# Fitting a nanobody to a bacterial DUF2158 protein

How does a binder cover exposed hydrocarbon without stranding the charges around it? This site, on a bacterial DUF2158 domain-containing protein, combines a partly hydrophobic helical stretch with strands bearing both acidic and basic side chains. Burying nonpolar surface is favorable, but polar groups stripped of water need new partners.

Target sequence: MANYKVGSVVRLRSGGPDMTIKSIIGKEKKMPFTLIDAAWKDKGLNDGDPICVWFEGNTSKEDGFSLDLLDLIK

Starting nanobody (VHH): QVQLQESGGGLVQAGGSLRLSCAASGSISGVVITGWYRQAPGKLRELVAAITSSGIAEYADSVKGRFTISRDNAKNTVYLQMNSLKAEDTAVYYCNALQWLGHRDYDYWGQGTQVTVSS

Residues are numbered sequentially along each chain, without an antibody numbering scheme. Nothing here was tested at the bench: all structures and effects on binding are computed. Each candidate is compared with the parent sequence, the best design so far, and replaces it only by ranking better. All mutations are in the nanobody, which starts without a reliably predicted binding mode.

## 1. L98I

L98I, in CDR3, ranks about the same and is not kept. Neither isomer yields a dependable model of the complex, so there are no contacts to compare.

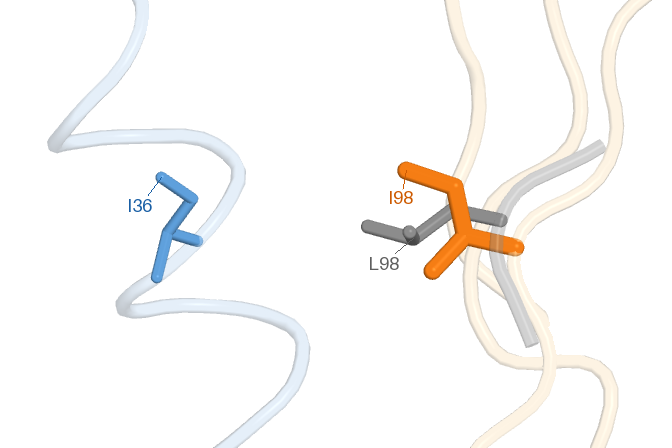
L98I near target I36, with the old side chain gray, the new one orange and target residues blue, as in all close-ups. In every panel, a dashed line is a polar contact in that particular model; the text goes by what most predictions agree on, which may be fewer bonds.

## 2. H103G

H103G, also in CDR3, brings a predicted gain and enters the parent sequence. A defined complex emerges, with a main-chain hydrogen bond between G103 and target E62. Removing the imidazole ring may help the loop settle against this strand.

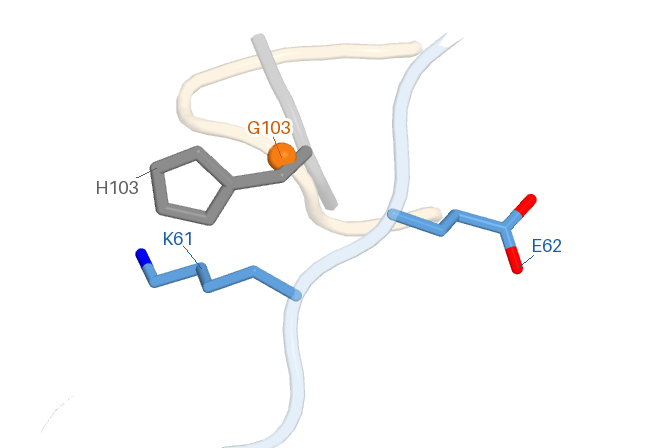
H103G with target K61 and E62.

## 3. W100F

W100F in CDR3 causes a large predicted loss. Tryptophan lies against target A39, W40 and K43, whereas phenylalanine leaves the binding mode uncertain. This parent may depend on the broader indole surface, so W100 stays.

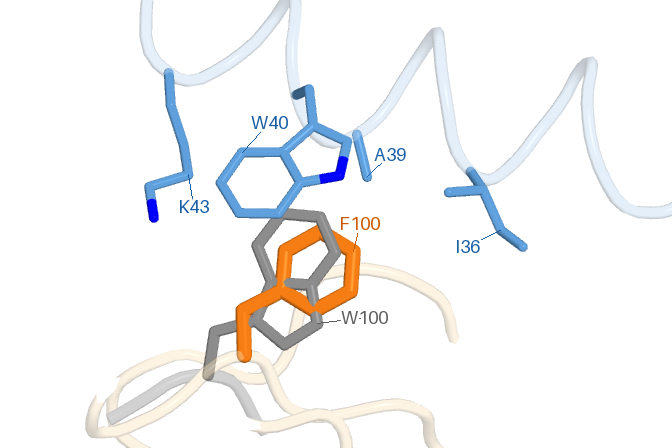
W100F with target I36, A39, W40 and K43.

## 4. D105T

D105T in CDR3 ranks better and is carried forward. Aspartate places a negative charge close to target E62, while neutral threonine only grazes that residue. Relief of repulsion is the likely benefit.

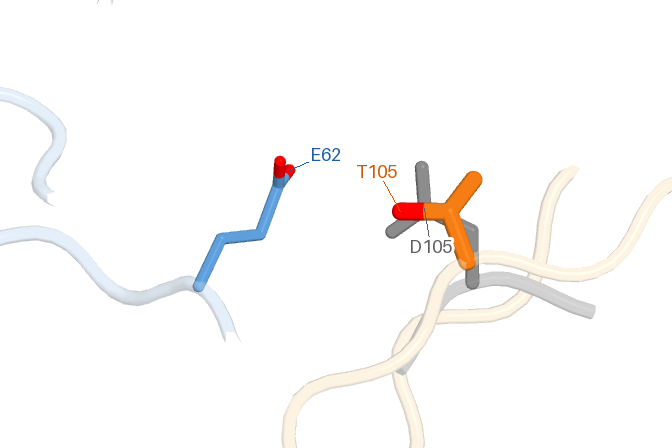
D105T beside target E62.

## 5. W100F with T105 present

On the updated parent, W100F leaves the ranking essentially unchanged and is not adopted. Phenylalanine now meets target A39, W40 and K43, just as tryptophan does. Removing the nearby repulsion may have made the smaller ring sufficient: a mutation's effect depends on its background.

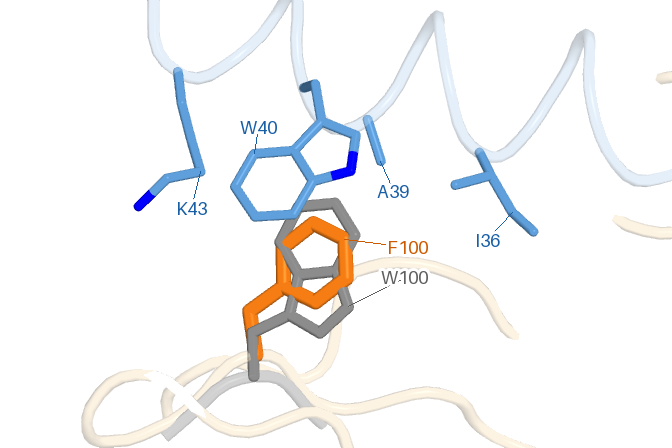
W100F with target I36, A39, W40 and K43.

## 6. I33L

I33L in CDR1 makes no appreciable difference, so I33 remains. Isoleucine contacts target L35, I36 and A39; leucine keeps only L35. Elsewhere, nanobody T52 loses target L35 while framework L47 gains target P32, perhaps offsetting the losses.

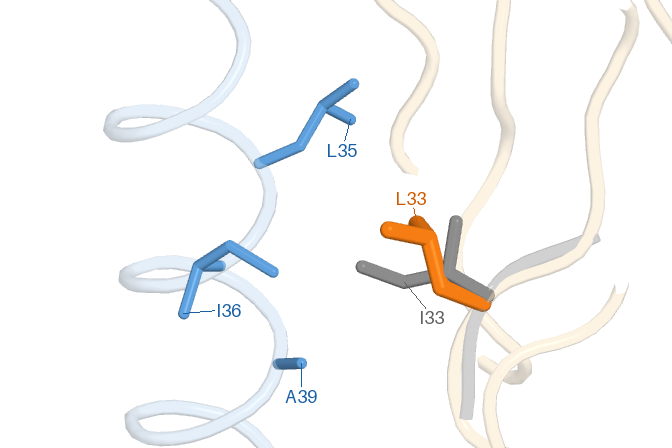
I33L with target L35, I36 and A39.

## 7. I33F

I33F ranks far worse and is dropped. The ring retains target L35 and I36 but loses A39, while nanobody L47 and A50 gain target P32 and L35, respectively. Leucine also loses A39, without penalty, so the contacts do not explain this result. A rigid aromatic may simply fit less well.

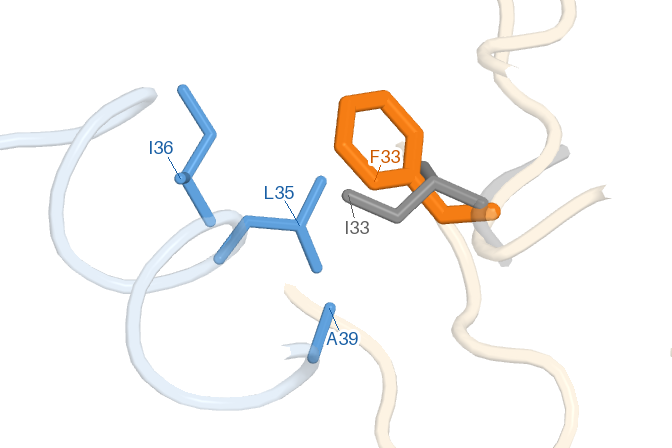
I33F with target L35, I36 and A39.

## 8. W100L

With W100L, the predicted loss is large, and the parent stands. Tryptophan's contacts with target A39, W40 and K43 give way to an unresolved binding mode. Since this same parent tolerates phenylalanine, the position seems to need an aromatic face.

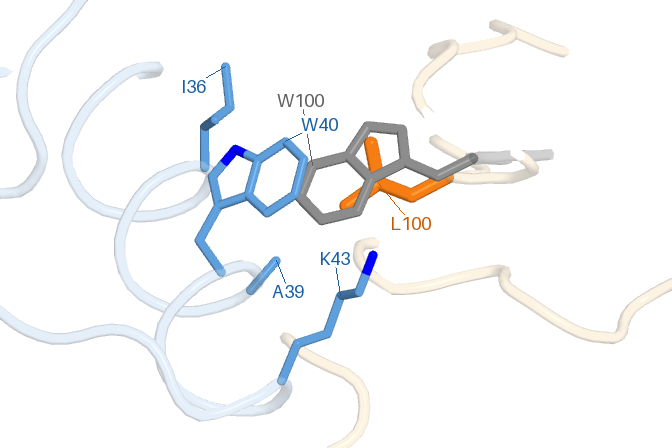
W100L with target I36, A39, W40 and K43.

## 9. T52S

T52S in CDR2 produces a large predicted loss and is discarded. Threonine rests against target L35; serine only brushes L35 and D42. The missing methyl group may supply packing or help shape the loop.

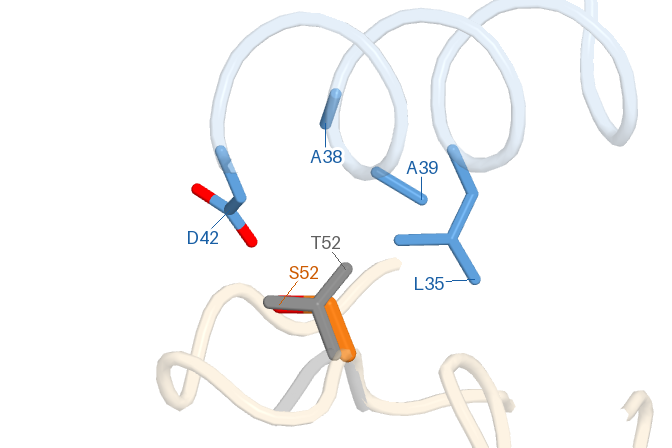
T52S with target L35, A38, A39 and D42.

## 10. T52K

T52K ranks far below the parent, so T52 stays. The complex can no longer be modelled reliably. A long, charged side chain probably suits the space beside target L35 poorly compared with compact, branched threonine.

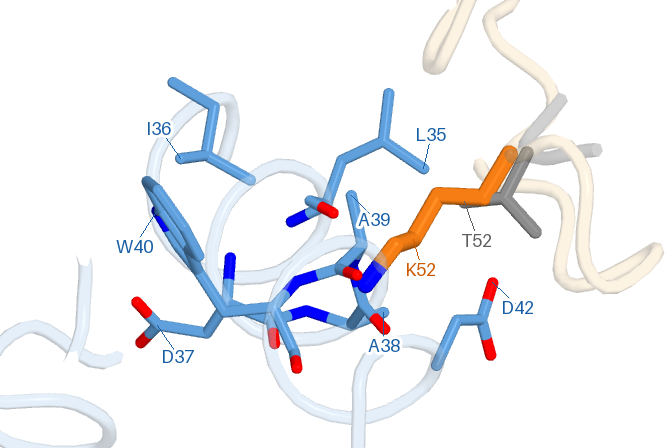
T52K laid onto the parent's pose, with target L35 through W40 and D42.

## 11. A50S+I56R+E58N+R104L

A50S+I56R+E58N+R104L gives a large predicted loss and is set aside. In the parent's CDR2, A50 skims target L35, I56 contacts A38, and E58 lies against T34 and L35, hydrogen-bonding to T34. R104 in CDR3 contacts target T59. The candidate has no trustworthy binding mode, and no single mutation can be blamed.

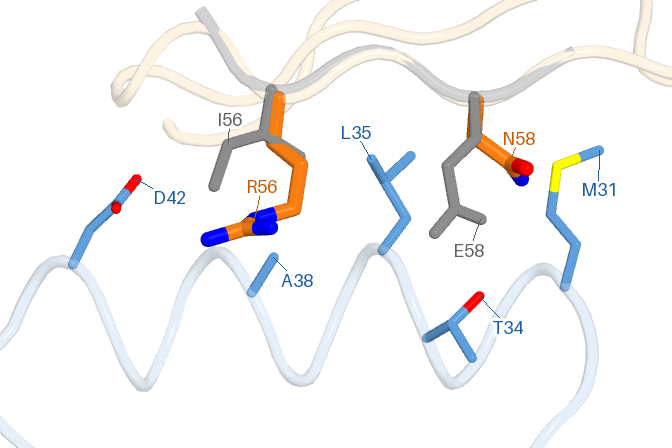
E58N and I56R laid onto the parent's pose, with target M31, T34, L35, A38 and D42.

## 12. Y59F

The ranking holds steady with Y59F in CDR2, which is not retained. Either ring makes only marginal contact with target M31, suggesting that the hydroxyl contributes little.

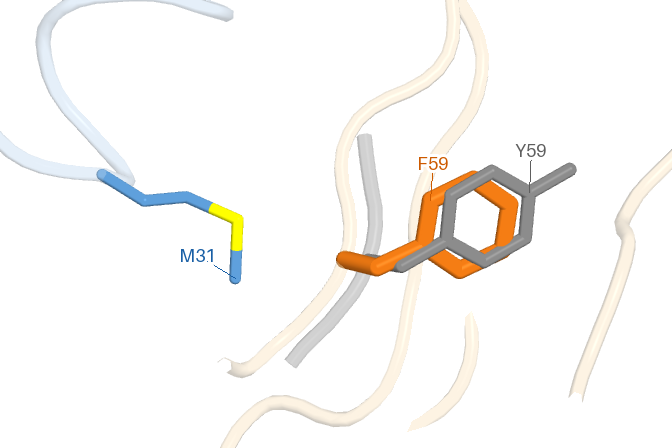
Y59F beside target M31.

## 13. E58K

E58K ranks far worse, leaving the parent unchanged. The nanobody docks differently: lysine loses the hydrogen bond to target T34, lies along L35, A38 and A39, and forms a salt bridge with D42. Lysine's ammonium cannot accept a hydrogen bond, and the new ion pair apparently fails to compensate for the original arrangement.

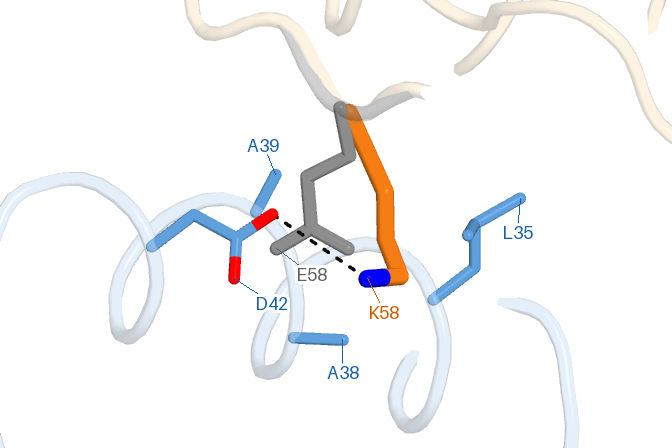
E58K with target L35, A38, A39 and D42, the old binder laid onto the new pose.

## 14. E58D

E58D yields a predicted gain and joins the parent sequence. Aspartate preserves the hydrogen bond to target T34 and the L35 contact, and also meets M31, although nanobody T52 loses L35. The shorter carboxylate may seat more comfortably in this background.

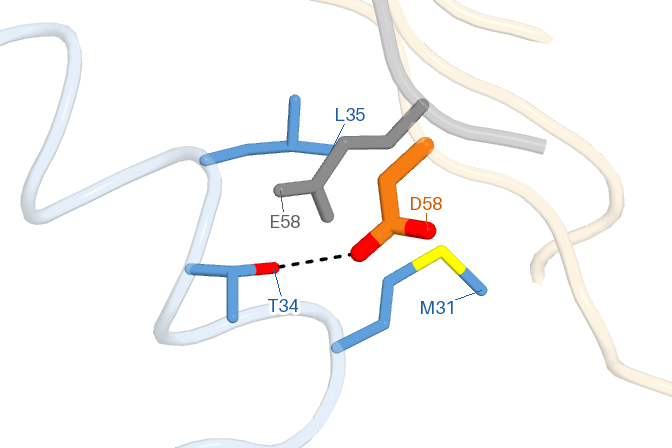
E58D with target M31, T34 and L35.

## 15. V32S

V32S in CDR1 ranks level with the parent and is not kept. Serine loosens valine's contact with target A39. Nanobody W100 loses target A39 and K43, and nanobody G102 loses its backbone hydrogen bond to target K61. However, nanobody V31 now reaches target A39, W40 and K43, possibly compensating.

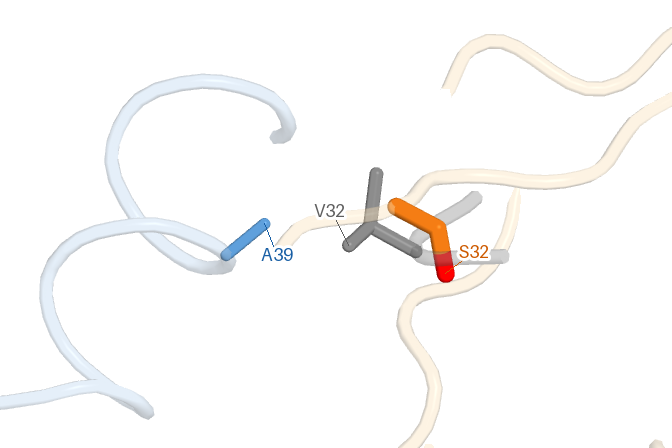
V32S beside target A39.

## 16. G103Q

G103Q ranks better and becomes the new parent. Glutamine keeps the main-chain bond to target E62, lies against W54, K61 and D63, and hydrogen-bonds to D63. Nanobody T105 also gains a hydrogen bond to target E62, and nanobody T52 regains target L35. Small size is therefore not required here; a flexible amide seems to fit where histidine does not.

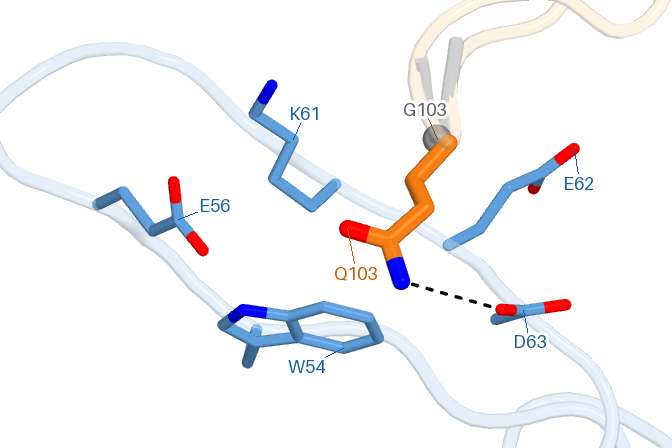
G103Q with target W54, E56, K61, E62 and D63.

## 17. V32I

A large predicted loss follows V32I, so valine remains. Isoleucine still contacts target A39, but nanobody W100 loses that residue, and the G102 and Q103 hydrogen bonds to target K61 and D63, respectively, disappear. Extra bulk may displace CDR3, though serine disrupts some of the same contacts without penalty.

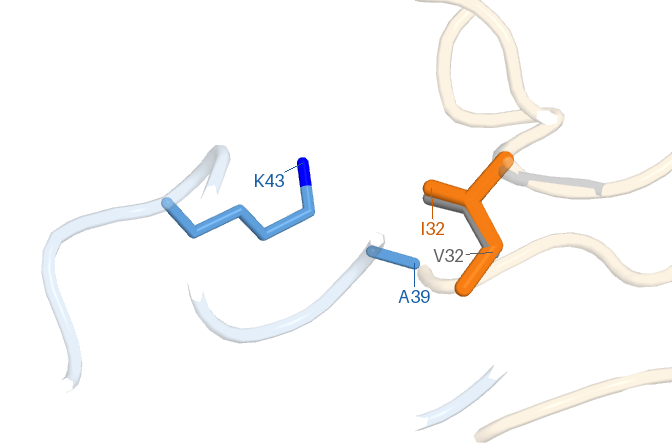
V32I with target A39 and K43.

## 18. D58E+W100F+G102N+D107E

D58E+W100F+G102N+D107E delivers a predicted gain and is adopted. The restored E58 keeps target M31, L35 and the T34 hydrogen bond. F100 keeps A39, W40 and K43, N102 preserves the backbone bond to K61, and CDR3 position 107 makes no persistent contact before or after. Nanobody L98 gains target I36, while nanobody T52 and I56 lose target L35 and A38, respectively. These shifts do not clearly explain the gain, and no mutation can take individual credit.

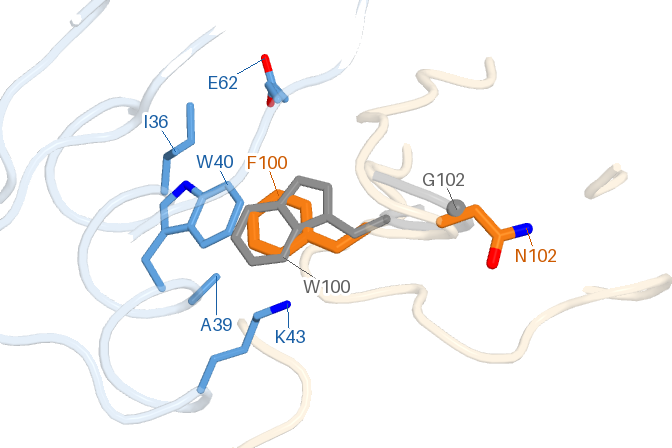
W100F and G102N with target I36, A39, W40, K43 and E62.

## The resulting design

Candidate 18 is the overall best, ranking far better than the start, with a confidently predicted interface. Its net mutations are W100F+G102N+H103Q+D105T+D107E.

Final sequence: QVQLQESGGGLVQAGGSLRLSCAASGSISGVVITGWYRQAPGKLRELVAAITSSGIAEYADSVKGRFTISRDNAKNTVYLQMNSLKAEDTAVYYCNALQFLNQRTYEYWGQGTQVTVSS

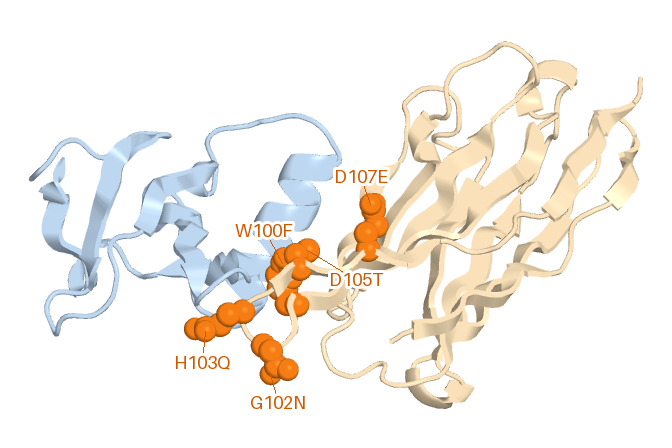
The final complex, with the target pale blue, the nanobody pale orange and side chains that differ from the start as orange spheres.

## What this target wants

On the target's helical side, the predictions favor fitted hydrophobic coverage: nanobody V32, I33 and L98 against target L35, I36 and A39, framework L47 against M31 and P32, and an aromatic at 100 against A39, W40 and K43. They favor threonine at nanobody position 52 and either acidic residue at 58, hydrogen-bonded to target T34. Nanobody S54 hydrogen-bonds to target D42, but is never varied.

Along the target's strand, they favor backbone hydrogen bonds from nanobody 102 and 103 to K61 and E62, glutamine at 103 to engage D63, and neutral threonine at 105 beside E62. Nanobody R104 adds contact with target T59.

The predictions argue against a negative charge at 105, histidine at 103, leucine at 100, lysine at 52 or 58, serine at 52, and extra bulk at 32 or 33.